# Exploring a nanobody interface with an HPr phosphocarrier

A leucine projects from a helix of the target, an HPr-family phosphocarrier from Lachnospiraceae, offering a nanobody a hydrophobic foothold beside small polar residues and an acidic stretch of sheet. All structures and outcomes here are model predictions, not experimental results.

Target sequence: MVHQTVKIVNPEGMKIGPAGKFCETAMHYDCHIEFHLDDNIESNAKSMLSILGAGAQFGDVIDIICDGQDEEEALAALVELVEGGFADEEEQ

Starting nanobody: QVQLVETGGGLVQAGGSLRLSCAASGNTSGIRVMGWYRQAPGKQRELVAAITNNGRPFYADSVQGRFTISRDNAKNAVYLQMNSLTPEDTAVYFCNALNIEGRSVESQKEYWGQGTQVTVSS

The two are predicted to dock like this:
Amino acid sequence: MVHQTVKIVNPEGMKIGPAGKFCETAMHYDCHIEFHLDDNIESNAKSMLSILGAGAQFGDVIDIICDGQDEEEALAALVELVEGGFADEEEQ
Amino acid sequence: QVQLVETGGGLVQAGGSLRLSCAASGNTSGIRVMGWYRQAPGKQRELVAAITNNGRPFYADSVQGRFTISRDNAKNAVYLQMNSLTPEDTAVYFCNALNIEGRSVESQKEYWGQGTQVTVSS
Repeated sequence: MVHQTVKIVNPEGMKIGPAGKFCETAMHYDCHIEFHLDDNIESNAKSMLSILGAGAQFGDVIDIICDGQDEEEALAALVELVEGGFADEEEQ
Repeated sequence: QVQLVETGGGLVQAGGSLRLSCAASGNTSGIRVMGWYRQAPGKQRELVAAITNNGRPFYADSVQGRFTISRDNAKNAVYLQMNSLTPEDTAVYFCNALNIEGRSVESQKEYWGQGTQVTVSS
């Protein structure tokens, strides 16, 4: 199990667009992935409704937790995504 | 157990409107978020709108300003008003709900409806 805290840096926070990128990235990995907001909110990173229900906003700090065979790769990818402000890397 | 039933799909001309309804039944006391996904032929399923139990809505950019999600907590129902429809909105629309029985991720359960077809002709 690995984990790292990261700050939400995009002004819109975890709306459907950013949440979708986070979820899609998480779904590429086999490990269990969740994030915690405060001590009281746990979110399944592979569920759009769980991510949106957490309500992460600009300036919030989340703890991303990855537990499984590809845990280090998953954590690195998700941290990079969040620190980059959920920038679109795909052509539209 | 939670069952979701969608209604309101159908055939509509471009520029027209439809209102989808989704009613939740069964053990609904833990439902925290409800939403609408759609899946067009050959495409991945995408979330188009969601609403929390306190009424906060979320919209995909592709439907922002045209679709309105609303919720009736007393009936455990969610509605999607779809205006200014285009052929690109043609898809099967699925109702989705997140039930939280406890605080942990392991207690979270997702439920899906059977889907309702929306077809927008030009």

Numbering is sequential along each chain, with no antibody scheme. Mutations are always in the binder, and each design is compared with its parent, the best design so far.

## Y to Q at position 59, R to L at position 103

What does this pair do? The design scores level with the parent, which stays. In CDR3, R103 hydrogen-bonds to target N40, whereas leucine only grazes target E42, so that bond seems dispensable. Position 59 brushes target I16 either way.

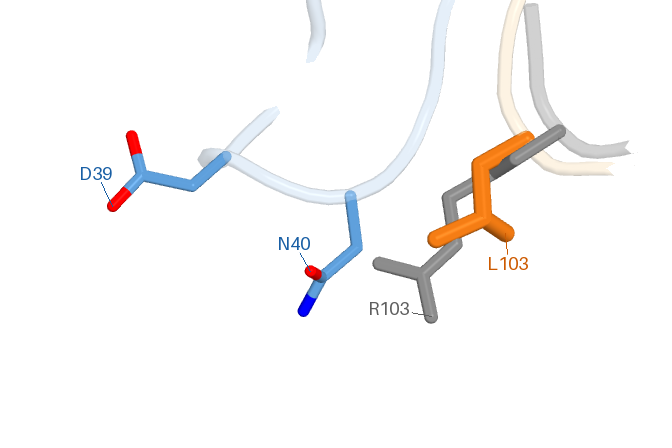
R to L at position 103 near target D39 and N40, with the old side chain gray, the new orange and the target blue. Throughout, dashed lines are the polar contacts of just the one model drawn; only those that persist from model to model count as bonds in the text.

## N to S at position 96

How does a smaller side chain fare? It outperforms the parent in silico and is carried forward. N96 in CDR3 rests against target L49, while serine hardly reaches it. Withdrawing a polar amide from a hydrophobic side chain may explain the gain.

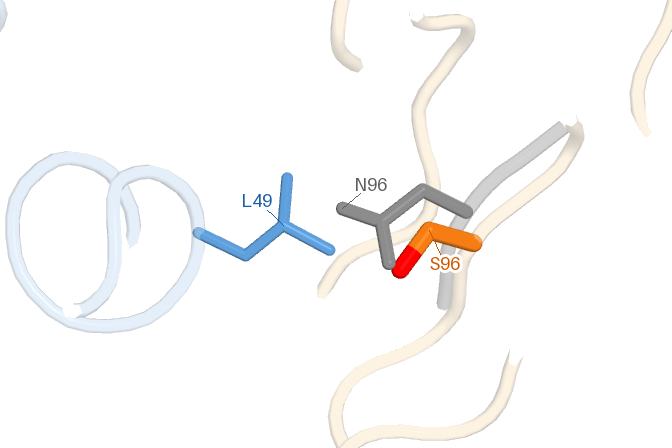
N to S at position 96 beside target L49.

## G to N at position 30, R to Y at position 103

Do these mutations matter? The modelled interaction holds steady, and neither is kept. Tyrosine gives up arginine's hydrogen bond to the target's D39 backbone and its contact with N40, merely skimming E42. Position 30 makes no lasting contact in either form.

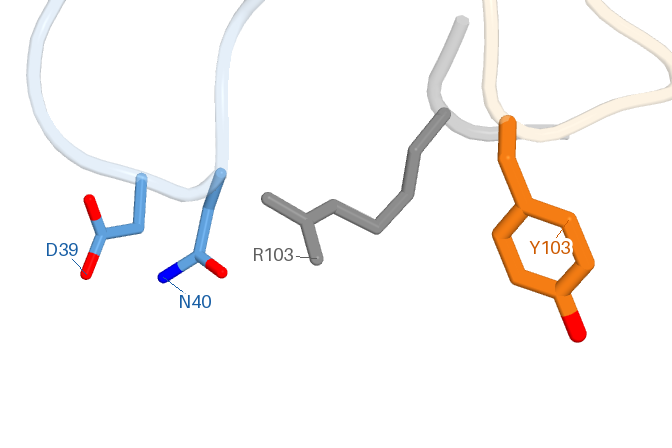
R to Y at position 103 near target D39 and N40.

## G to S at position 35, L to I at position 98

What follows from these substitutions? The design scores far below the parent. Position 98 still meets target L49 and S50, and position 35 still grazes L49, but binder V33 and L47 lose their packing against that leucine. Added bulk or altered branching may disturb the fit around it.

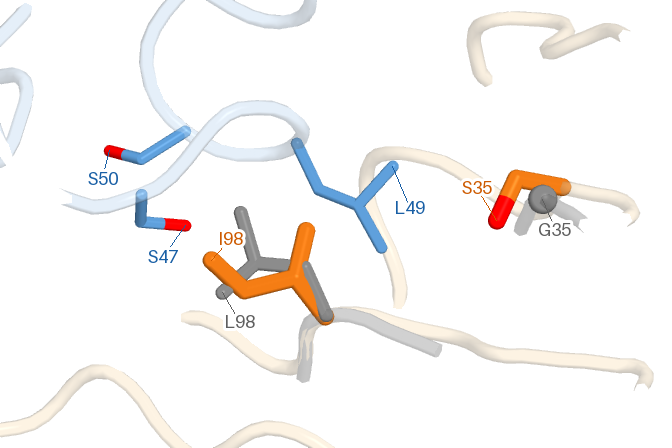
L to I at position 98 and G to S at position 35, with target S47, L49 and S50.

## N to S at position 53, I to V at position 100

Does trimming these loop residues register? The modelled interaction gets stronger, and this design becomes the parent. Neither position steadily touches the target before or after, so the contacts do not explain the gain.

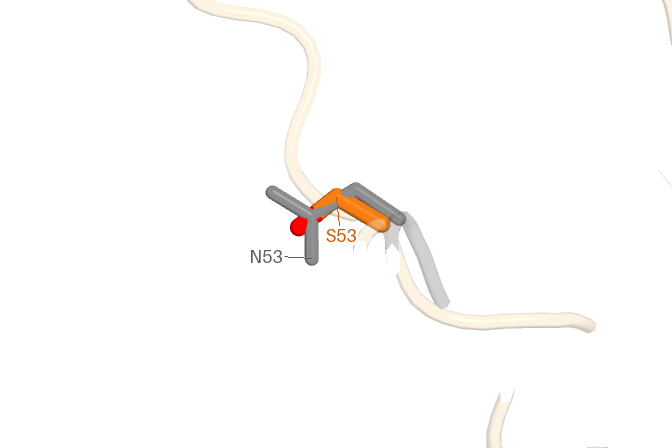
N to S at position 53, with no target residue close enough to draw.

## G to L at position 55, S to T at position 104

What about enlarging these two? The design matches the parent in silico and is set aside. Position 55 remains without steady contact, and threonine skims target E42 as serine does. Binder E106 moves near the like-charged target E42 at no evident net cost.

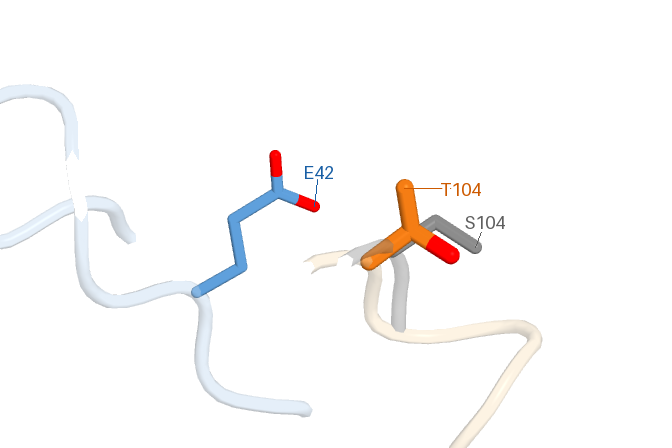
S to T at position 104 beside target E42.

## S to V at position 104, E to R at position 106

How does CDR3 take this pair? The design underperforms in silico. Arginine removes a negative charge near target E34 and lies against target H32, while position 104 still brushes target E42. These contacts look harmless or helpful, leaving the loss unexplained.

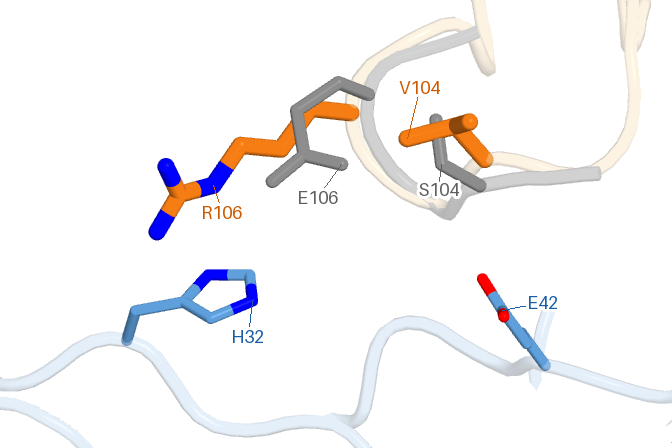
E to R at position 106 and S to V at position 104, with target H32 and E42.

## N to S at position 99, R to K at position 103

Do these polar swaps shift anything? The design scores about the same, so the parent stays. Lysine hydrogen-bonds to the target's D39 backbone, whereas this parent's arginine only grazes target E42. Position 99 has no steady contact either way. Again, bonds from position 103 seem to count for little.

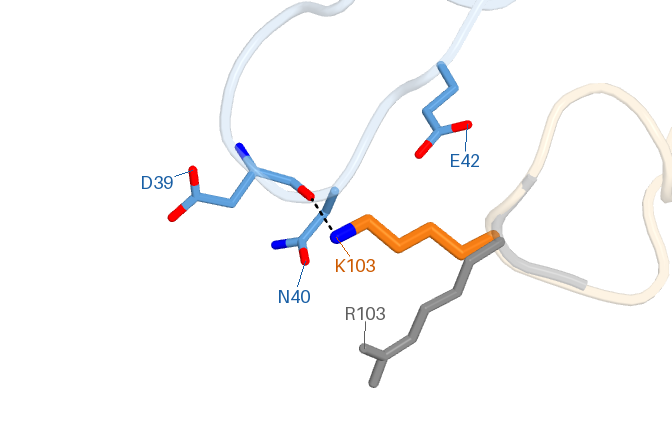
R to K at position 103 near target D39, N40 and E42.

## V to P at position 105

What does proline do here? The modelled interaction gets weaker. Valine lies across target E34, E42, S43 and N44 and makes a backbone hydrogen bond to E42. Proline retains only the packing against E34 and E42. Its constrained ring and missing backbone NH probably suit pairing with a strand poorly.

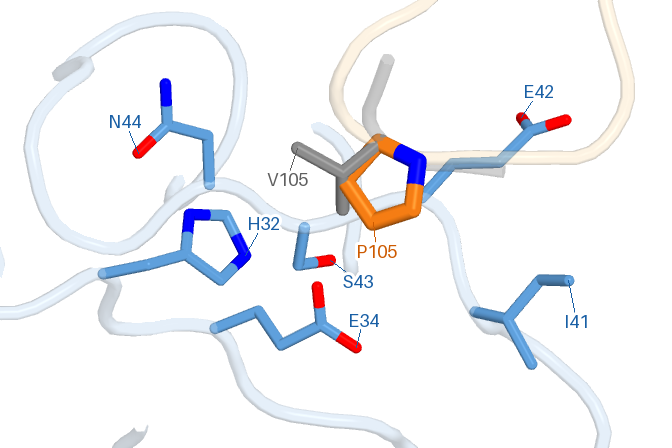
V to P at position 105 among target H32, E34, I41, E42, S43 and N44.

## V to L at position 105, E to D at position 110

What if one side chain lengthens and another shortens? The design scores below the parent. Leucine loses valine's contact with target N44 and its backbone bond to target E42, while aspartate preserves glutamate's hydrogen bond to target S47. Position 105 is thus the likelier cause.

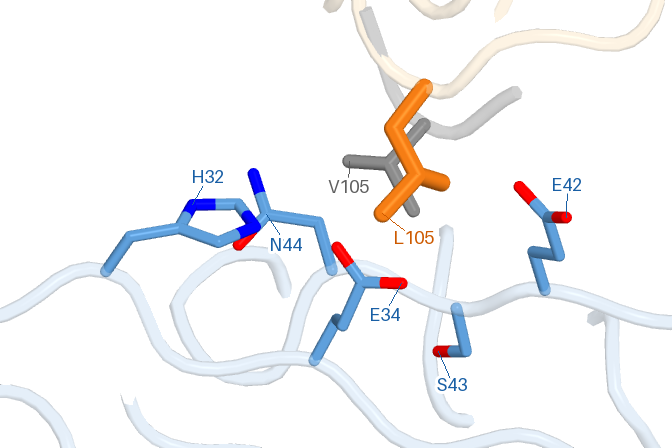
V to L at position 105 among target H32, E34, E42, S43 and N44.

## R to V at position 103, Q to L at position 108

How do hydrophobic replacements fare? The modelled interaction gets much weaker. Q108 hydrogen-bonds to the target's E42 backbone and to S50, which leucine cannot do, and this probably drives the loss. Binder V105 also leaves target S43, although binder R32 gains a bond to the E42 backbone. Position 103 stays marginal.

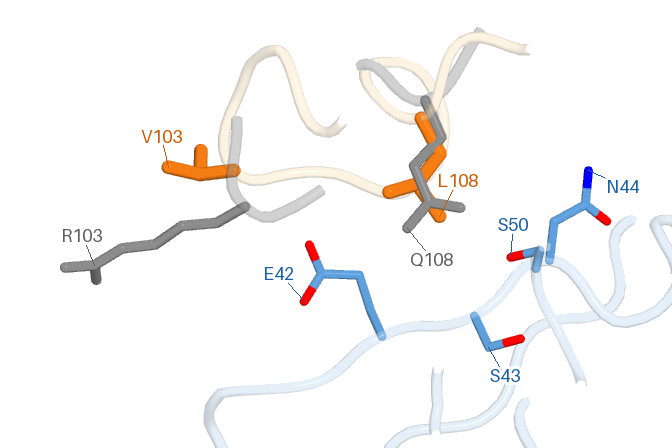
Q to L at position 108 and R to V at position 103, with target E42, S43, N44 and S50.

## A to T at position 50, R to S at position 56

What comes of mutating CDR2 this way? The design scores far below the parent. A50 lightly touches target L49 and L52, and R56 skims target G55 and Q57. The mutant cannot be placed reliably, so its contacts are unknown. Threonine crowding the target's leucines is one possibility.

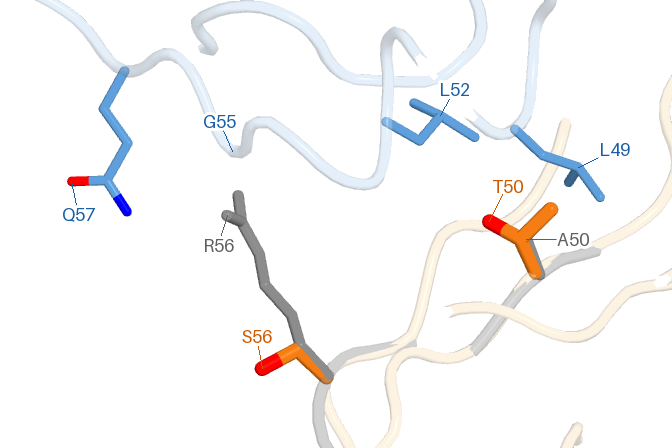
A to T at position 50 and R to S at position 56, overlaid on the parent's pose near target L49, L52, G55 and Q57.

## R to N at position 103, Q to W at position 108

How do an amide and an indole compare with the originals? The design underperforms heavily in silico. Tryptophan covers target N44, S47 and S50 but forfeits glutamine's hydrogen bonds. Binder L47, F58 and V105 lose target L49, K15 and S43 respectively, suggesting that the ring wedges the surfaces apart. Position 103 still only grazes target E42.

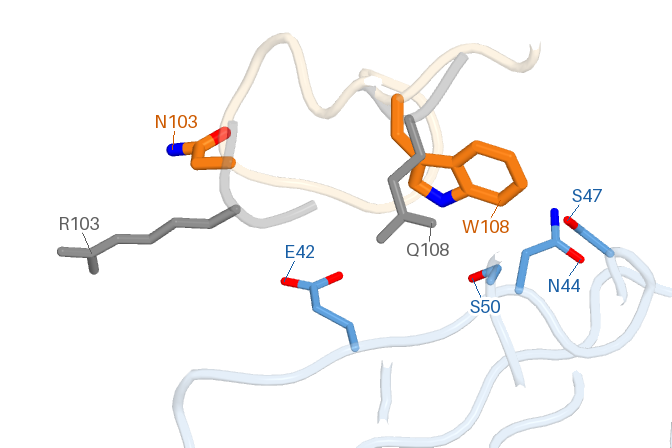
Q to W at position 108 and R to N at position 103, with target E42, N44, S47 and S50.

## R to Q at position 32, L to M at position 98

Where does this pair land? It scores far below the parent. Position 32 loses a faint contact with target G53, and methionine meets target L49 and S50 as leucine does. Leucine's exact shape may matter, but the contacts hardly explain so large a drop.

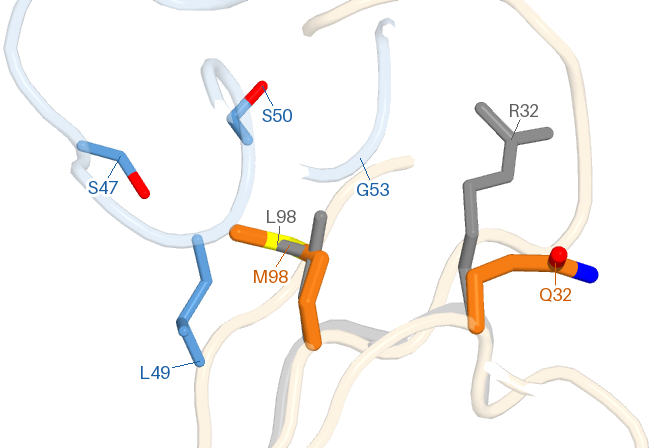
L to M at position 98 and R to Q at position 32, with target S47, L49, S50 and G53.

## R to Q at position 56, E to Q at position 110

What if both charges go? The modelled interaction gets much weaker. Q110 keeps the hydrogen bond to target S47 and adds contact with target L49, while position 56 loses its light touch on target G55 and Q57. Either charge could matter, and this design cannot separate them.

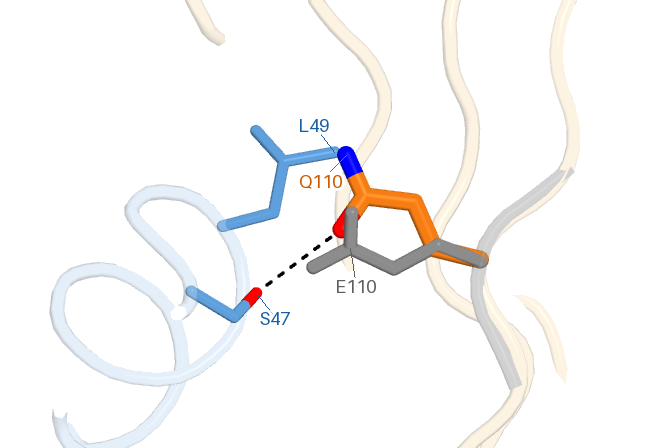
E to Q at position 110 beside target S47 and L49.

## Q to H at position 108, E to Q at position 110

How does this combination perform? It underperforms in silico. Histidine bonds to target E42 but drops the bond to S50, and Q110 trades the bond to target S47 for contact with L49. Binder V105 loses its backbone bond too. New contacts from binder R32, V33 and R56, to target E42, G53 and G55 respectively, apparently fail to compensate.

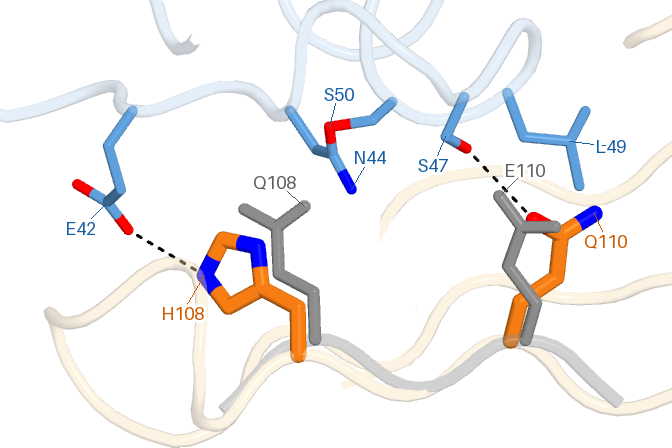
Q to H at position 108 and E to Q at position 110, with target E42, N44, S47, L49 and S50.

## Y to V at position 59, E to D at position 110

What happens when both shrink? The design scores above the parent, and both mutations are kept. Aspartate retains the charge and the bond to target S47. Position 59 still brushes target I16, but neighbouring binder A60 now settles against it. That packing may help, though neither mutation is tested alone.

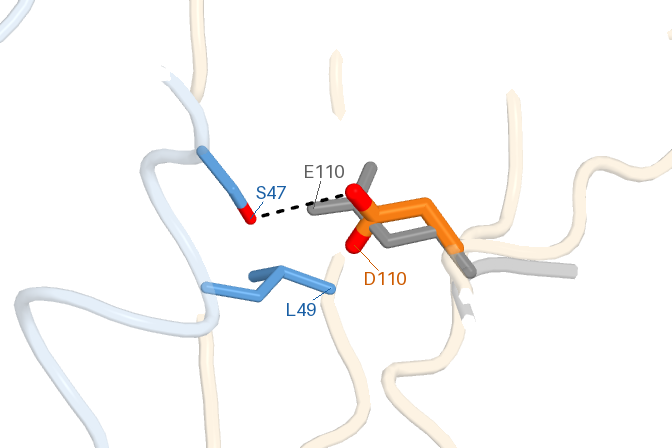
E to D at position 110 beside target S47 and L49.

## What this target wants

This last design is the best overall and far outperforms the start in silico, with a confidently predicted interface. Its new residues are S53, V59, S96, V100 and D110.

Final nanobody: QVQLVETGGGLVQAGGSLRLSCAASGNTSGIRVMGWYRQAPGKQRELVAAITSNGRPFVADSVQGRFTISRDNAKNAVYLQMNSLTPEDTAVYFCSALNVEGRSVESQKDYWGQGTQVTVSS

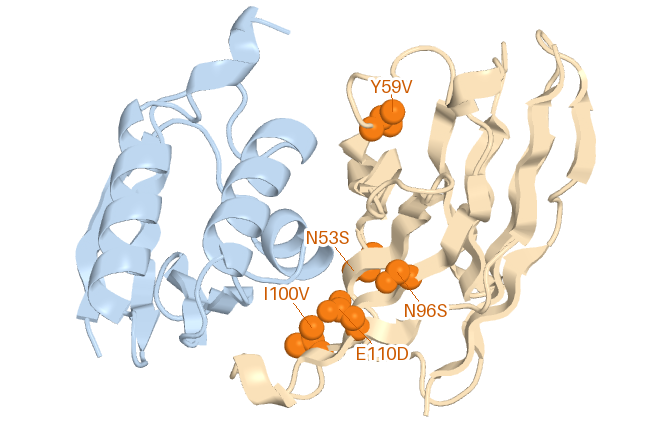
The final complex, target pale blue and binder pale orange, with side chains that differ from the start as orange spheres.

The predictions favor hydrophobic cover for the target's helices: binder V33, L47 and L98 around target L49, and binder L47, F58 and A60 against target I16. Nearby, serine suits position 96 better than asparagine does.

Along the target's strands, they favor valine at binder position 105, with its backbone bond to target E42. Glutamine at 108 bridges the target's E42 backbone and S50, and an acidic side chain at 110 bonds to target S47. Position 103 accepts varied chemistry.

The predictions argue against proline at 105, and probably against leucine there or hydrophobic and aromatic residues at 108. Enlarging positions 35 or 50, replacing L98, reversing the charge at 106 and neutralizing 110 also look risky, although that evidence comes only from paired mutations.